Reshaping a minibinder against a regulator of nucleoside diphosphate kinase

The starting design is a helical minibinder of 94 residues that lays its third helix across the target, a regulator of nucleoside diphosphate kinase from Spongiibacteraceae. Every structure and binding outcome here comes from prediction; none is measured.

The target sequence: MLTNLDDEYLLIKESDYLSLTEFIKCNRSEATVALAEEMRKAKVLADEGFPDNVVSLNATVDFFDPELSKESKVTLVLPWQADLTKRKVSILSPVGCALIGLRTGKRINWPLLNGKTRTLDIVGVSQMQKRKIRSRA

The starting design: SIEEILDKMSDKQLYKAYKIISKLIKKARAKKDKKLMSELIEIEILISLAMQNRGFFYGGSNQGLENFFKEHPEYQKERAEIEKEVLKERKKKQ

Predicted structure:
Amino acid sequence: MLTNLDDEYLLIKESDYLSLTEFIKCNRSEATVALAEEMRKAKVLADEGFPDNVVSLNATVDFFDPELSKESKVTLVLPWQADLTKRKVSILSPVGCALIGLRTGKRINWPLLNGKTRTLDIVGVSQMQKRKIRSRA
Amino acid sequence: SIEEILDKMSDKQLYKAYKIISKLIKKARAKKDKKLMSELIEIEILISLAMQNRGFFYGGSNQGLENFFKEHPEYQKERAEIEKEVLKERKKKQ
């Protein structure tokens, strides 16, 4: 059940939008076409005041599997930053493309082989930012 | 770490690891061993992540898998076995 139907659009931070648009422009593939389609439907918001609970580039996303009471994490990154050993997933991967712009409380379908998926809840987003430059609340 | 082990695997080794984990999950589910099943599913998710980073799912839900089998025809028998398992799971509703 969707908990907030009024928020069916994706929210993308302006700096992420610019970075991804430039990347897509320079890299043509089925994956970048799919990402562009997702981004076309998004609302672009200024970096200042961007919601803390929305997945952005370089954010760590916490998932929960309610069936097994199990948590897992990934960090969403640009393709050249992908690194399995640090659980960094490319924005071009199926999971990465599905994550950008989603809020906590939404679900994703984690792809498995054979067309199967595993549904995980997004329960947290950690916006890892520059430590020296912090907005004060 | 398991991530380091998976990262070093060849595509062939990674695909075999997926098949092994899938069978172990099936056994754990039949025994209703939720603790073991939880541990195995965590590994399955990591294998999926490894596959995604290598493009197994590139361009769609199963697009990377199709590309994998086109580039590795020696696994056609395993592809058929996977499809047979999917059909068997659907029929278990009886």

Along that helix, binder I45 and L49 rest against target W110, while binder S48 and Q52 hydrogen bond to the target backbone at P111 and V95. The first helix meets target L84, T85 and R87, and binder Y15, Y18, M51 and F57 gather around target L113. Each variant is compared with the parent sequence, the best design so far.

What happens with E to S at position 3? The change is predicted to impair binding and is dropped. Binder E3 lies against target L84 and forms a salt bridge with target R87. Serine is short and uncharged, so it probably supplies neither contact, though the variant cannot be placed reliably enough to tell.

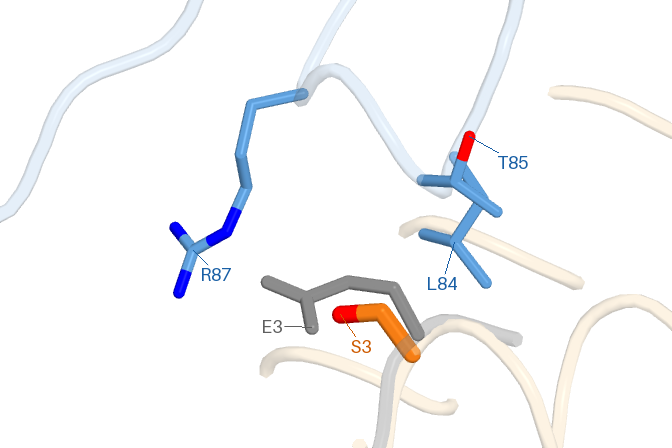
E to S at position 3, with the old side chain gray, the new one orange, and target L84, T85 and R87 blue. Each close-up shows one of several predicted models, with close polar atoms joined by dashes; some don't hold up in repeat predictions, and the text doesn't count them.

What about I to N at position 45 with G to P at position 59? The predicted effect is about neutral, and the parent sequence stays. Binder N45 keeps isoleucine's packing and backbone hydrogen bond with target W110. In the binder loop, G59 only grazes target E30, and proline finds no lasting partner.

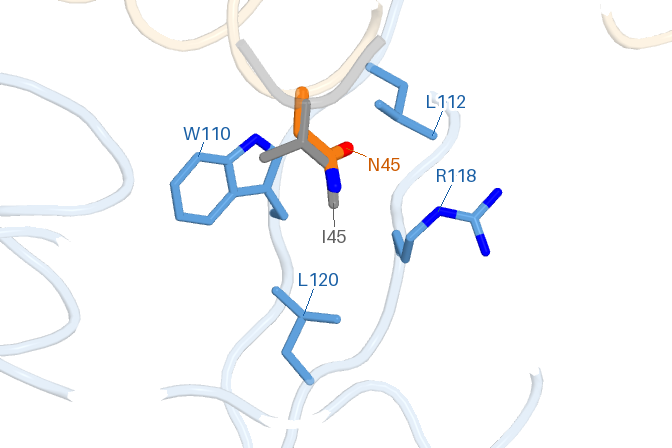
I to N at position 45, beside target W110, L112 and R118.

How does Y to D at position 18 fare? It brings a predicted gain and is carried forward. Both side chains touch target L113 from the second helix, but the binder shifts. Its R29 gains a salt bridge with target E67 and its S48 meets target L112, while its Y58 leaves target A31. The benefit may come from this reseating more than from aspartate's own contact.

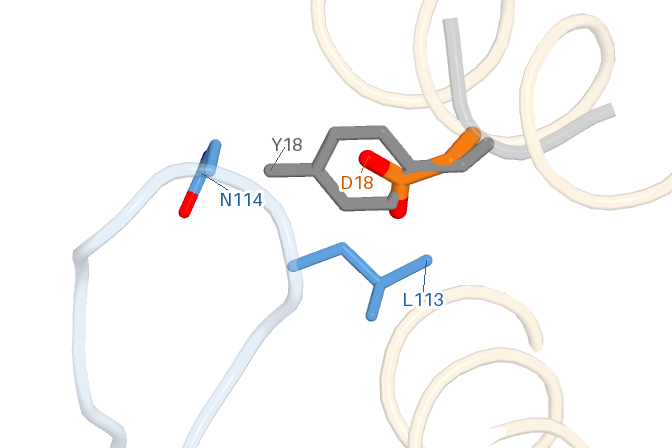
Y to D at position 18, near target L113 and N114.

Does N to V at position 53 matter? Predicted binding is much the same, so asparagine stays. Binder N53 touches target A82 and hydrogen bonds to the target backbone at K88 and S90. Valine gives up those bonds but touches both target A82 and L84, perhaps an even trade.

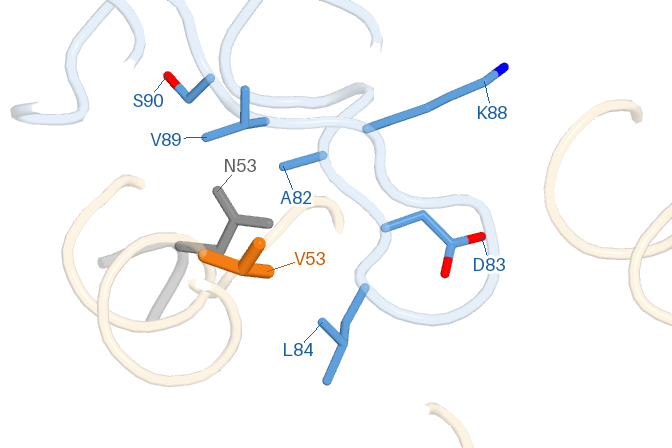
N to V at position 53, among target A82, L84, K88 and S90.

What does I to N at position 45 do alone? The result is a predicted loss, and the change is not kept. Asparagine still meets target W110 and adds a hydrogen bond to target R118, but binder A50 and L65 lose contact with target L84 and F23, respectively. Those distant losses may outweigh the new bond.

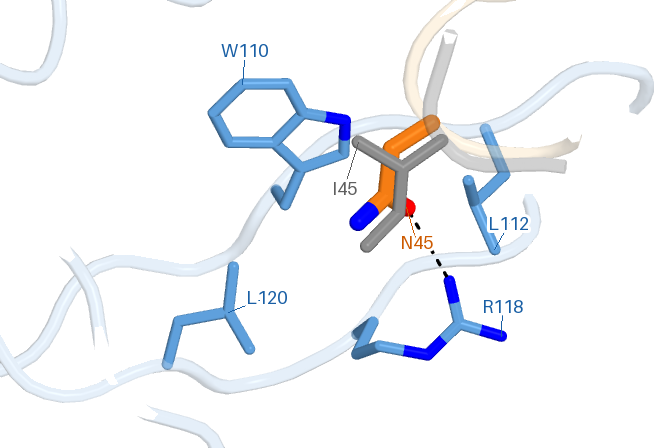
I to N at position 45, with target W110, R118 and L120.

What follows from Q to K at position 52, F to L at position 56 and G to D at position 64? A large predicted loss rules out this variant, which has no dependable placement. Binder Q52 sits against target S93, P94 and V95, whereas binder F56 and G64 make little or no contact. Losing glutamine's backbone hydrogen bond is a plausible cause, but the changes cannot be separated.

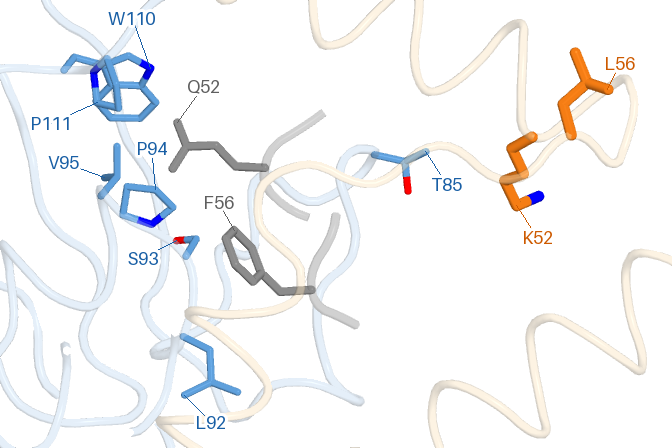
Q to K at position 52 and F to L at position 56, laid onto the earlier pose near target S93, P94 and V95.

And D to V at position 18, A to M at position 50 and F to H at position 57? The predicted effect is strongly negative, and none is kept. In the parent sequence these positions touch target L113, L84 and L92, respectively; the variant's contacts are uncertain. Methionine might crowd a space suited to alanine, or histidine might match leucine poorly.

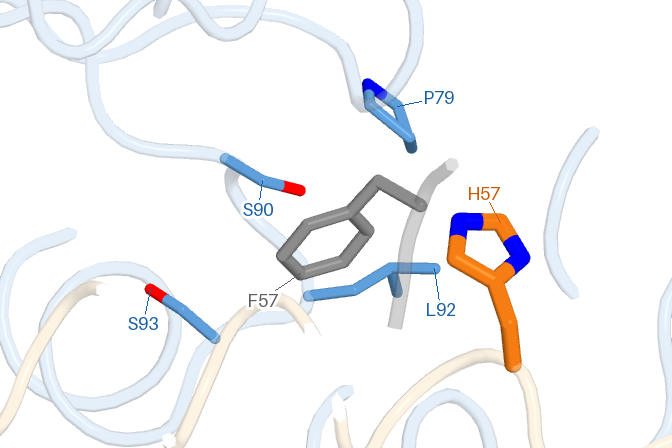
F to H at position 57, laid onto the earlier pose beside target P79, S90 and L92.

What comes of L to A at position 36? Predicted binding holds roughly level, and the parent sequence stands. Although position 36 belongs to the third helix, neither side chain keeps contact with the target, which probably explains the tolerance.

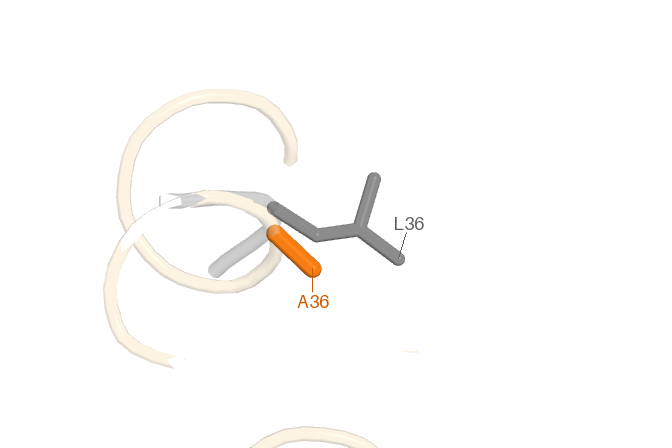
L to A at position 36, with no target residue close enough to draw.

How about K to N at position 93? There is no clear predicted gain or loss, so lysine remains. Neither residue engages the target steadily from this end of the fifth helix, suggesting that the charge contributes little.

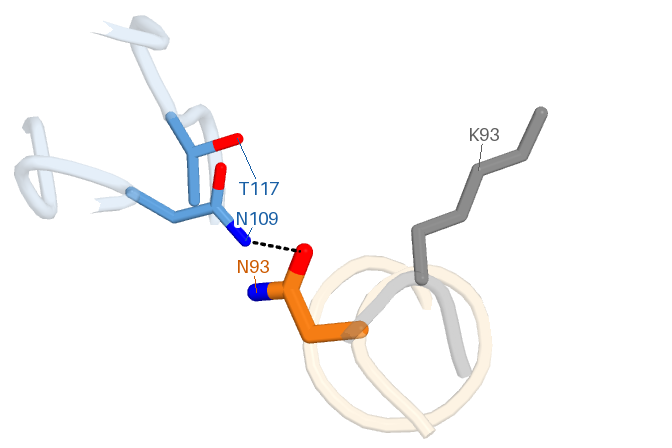
K to N at position 93, with the old binder laid onto the new pose near target N109 and T117.

What if S to A at position 22 accompanies S to D at position 48 and Q to K at position 52? The set is predicted to impair binding severely and is discarded. No trustworthy arrangement emerges. Binder S22 has no regular target partner, but binder S48 and Q52 hydrogen bond to the backbone of target P111 and V95. Charges may be costly in these close quarters, where they would have to shed water.

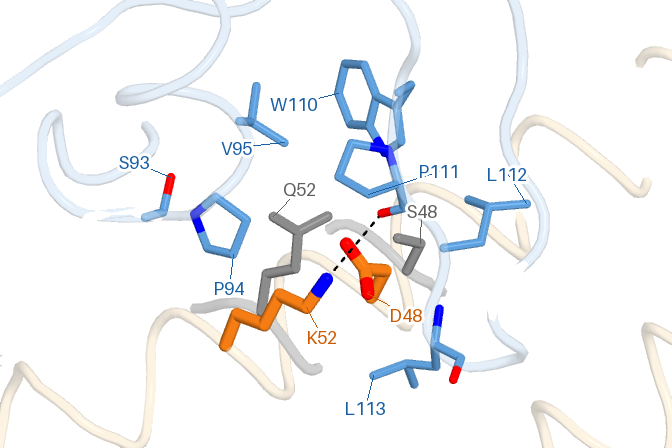
Q to K at position 52 and S to D at position 48, near target V95, P111 and L112.

Where does I to W at position 45 lead? Predicted binding is essentially unchanged, and isoleucine stays. The larger ring keeps target W110 and also reaches target S72 and V74. The binder shifts, however, and its R29 loses the salt bridge to target E67, so gains and losses may cancel.

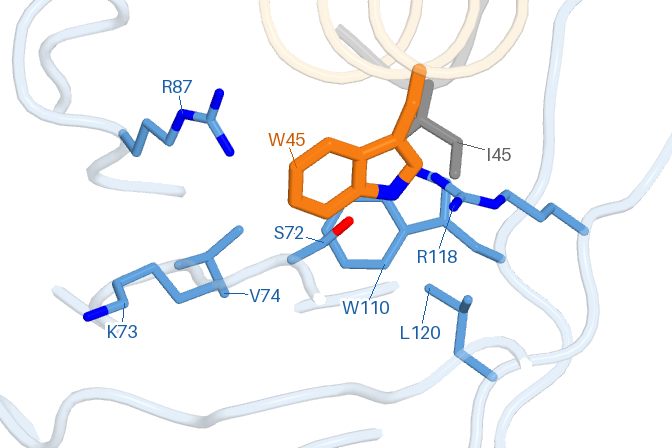
I to W at position 45, among target S72, V74 and W110.

What is the effect of D to E at position 18? It is predicted to be about neutral and is not adopted. Glutamate keeps the negative charge and the contact with target L113, so the exact length of the acid seems unimportant.

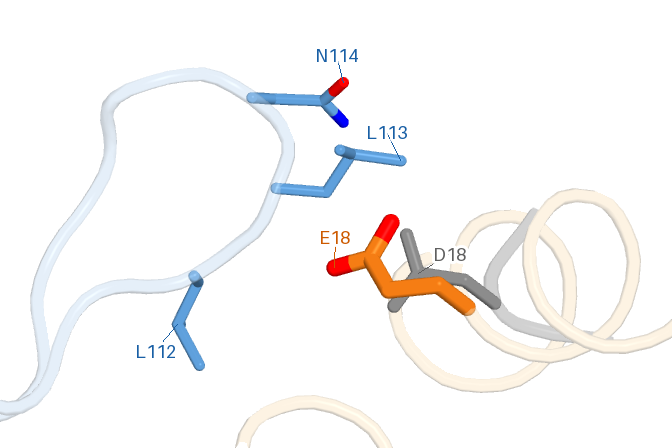
D to E at position 18, beside target L112, L113 and N114.

How do S to R at position 38 and F to I at position 56 play out? They give a large predicted loss and are left behind. Binder S38 lies against target L68, while binder F56 has no stable contact. The variant's position is unresolved, so any cause is a guess: arginine may be too bulky, or branched isoleucine may disturb the loop.

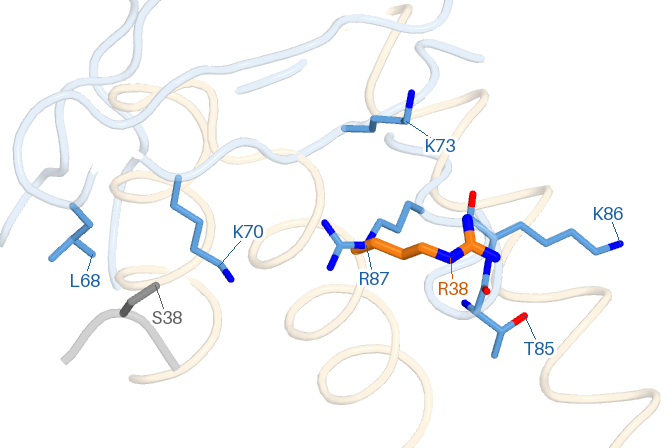
S to R at position 38, laid onto the earlier pose near target L68, K70 and R87.

What about I to N at position 45, G to P at position 59 and G to A at position 64? Together they are predicted to improve binding, and all enter the parent sequence. Binder N45 keeps the packing on target W110, adding a backbone hydrogen bond there and a hydrogen bond to target R118. Binder P59 brushes target E30, and binder A64 settles against target N27, which glycine only skimmed. Because N45 alone is a predicted loss on the same parent sequence, the glycine replacements appear to tip the balance, perhaps by stiffening the loop and fourth helix.

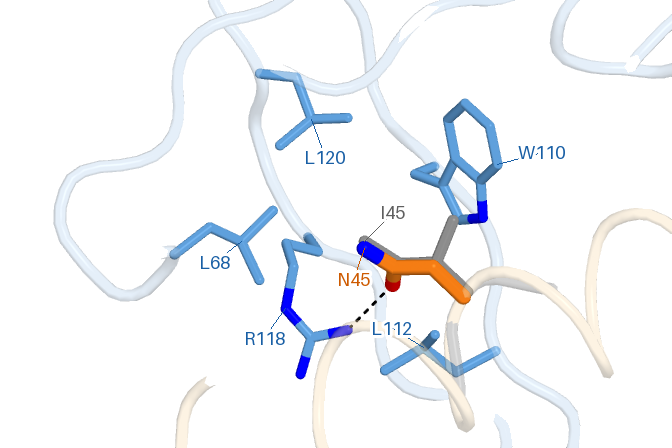
I to N at position 45, with target L68, W110 and R118.

What happens with Y to L at position 15, Q to M at position 52 and K to N at position 93? The predicted effect is sharply negative, and the parent sequence stays. The variant finds no convincing fit. Binder Y15 only grazes target L113, and the change at position 93 was neutral earlier. Suspicion therefore falls on methionine, which cannot reproduce glutamine's hydrogen bond to target V95.

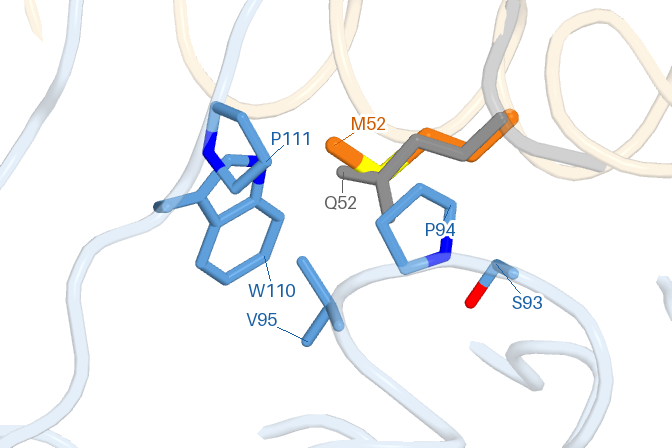
Q to M at position 52, beside target S93, P94, V95 and P111.

How does the binder respond to F to V at position 56 with L to E at position 65? The predicted loss is large, and neither change is kept. Valine loses phenylalanine's faint touch on target L113. Binder L65 lies against target P79 and W80, but glutamate keeps only P79. A charge probably suits this nonpolar patch poorly, though the loop change may contribute.

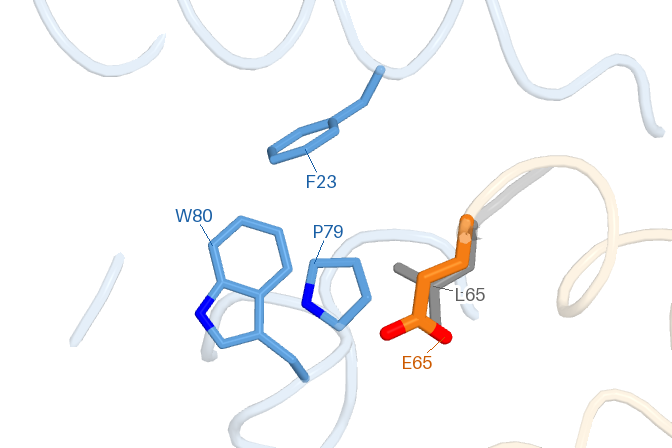
L to E at position 65, near target F23, P79 and W80.

What of N to L at position 67 with F to L at position 69? The predicted effect is positive, and both changes in the fourth helix are carried forward. Binder L67 gives up a glancing contact with target N27, and binder L69 meets target W80 as phenylalanine did. These contacts do not explain the gain, although elsewhere binder S48 and L49 pick up target L112 and V74.

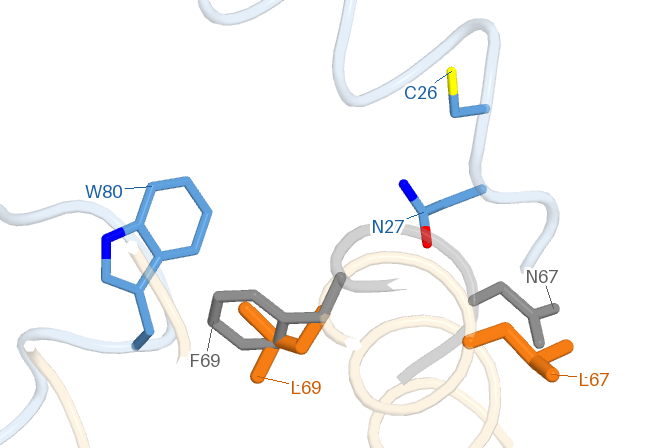
F to L at position 69 and N to L at position 67, with target C26, N27 and W80.

And Q to M at position 52 with Y to E at position 75? The pair is predicted to impair binding greatly and is rejected. Methionine keeps glutamine's neighbors and adds target W110, but loses the hydrogen bond to the backbone of target V95. In the fifth helix, glutamate loses tyrosine's contact with target W80. Either loss could be responsible.

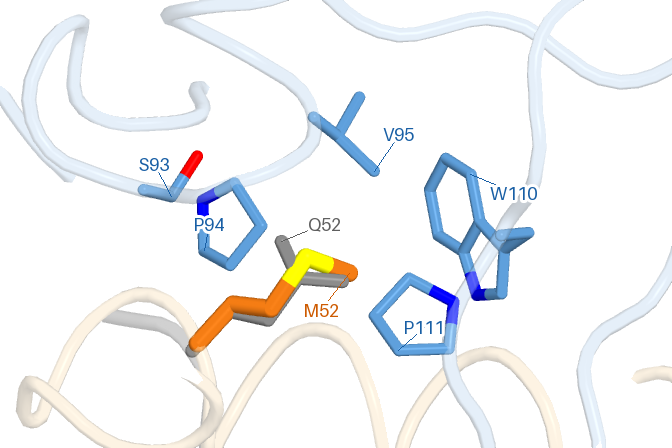
Q to M at position 52, among target P94, V95, W110 and P111.

The best design overall carries D18, N45, P59, A64, L67 and L69. It shows a large predicted gain over the start, with a confidently modelled interface.

Its sequence: SIEEILDKMSDKQLYKADKIISKLIKKARAKKDKKLMSELIEIENLISLAMQNRGFFYPGSNQALELFLKEHPEYQKERAEIEKEVLKERKKKQ

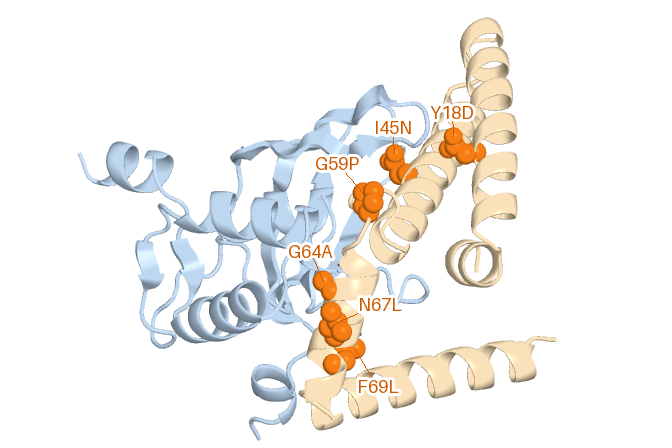
The final complex, with the target pale blue, the binder pale orange and the side chains that differ from the start as orange spheres.

Against this target, the predictions favor a central helix that mixes nonpolar packing with neutral hydrogen bonding. Binder L49 and A50 cover the patch formed by target V74, L84, V89 and W110, while binder S48, Q52 and N53 bond to the target backbone, although valine is tolerated at position 53. Binder position 45 accepts isoleucine or tryptophan against target W110, and asparagine is favored only alongside P59 and A64.

Around that helix, the predictions favor an acid at binder position 18, glutamate at position 3 facing target R87, and a small residue at position 38. They also favor nonpolar or aromatic side chains at binder positions 65, 69 and 75 around target P79 and W80, and phenylalanines at binder positions 56 and 57 near target L113. They argue against trading binder E3 for serine, replacing binder Q52 or F56, and putting charges at positions 38, 48, 65 or 75. Of these cautions, only the one about E3 rests on an isolated change.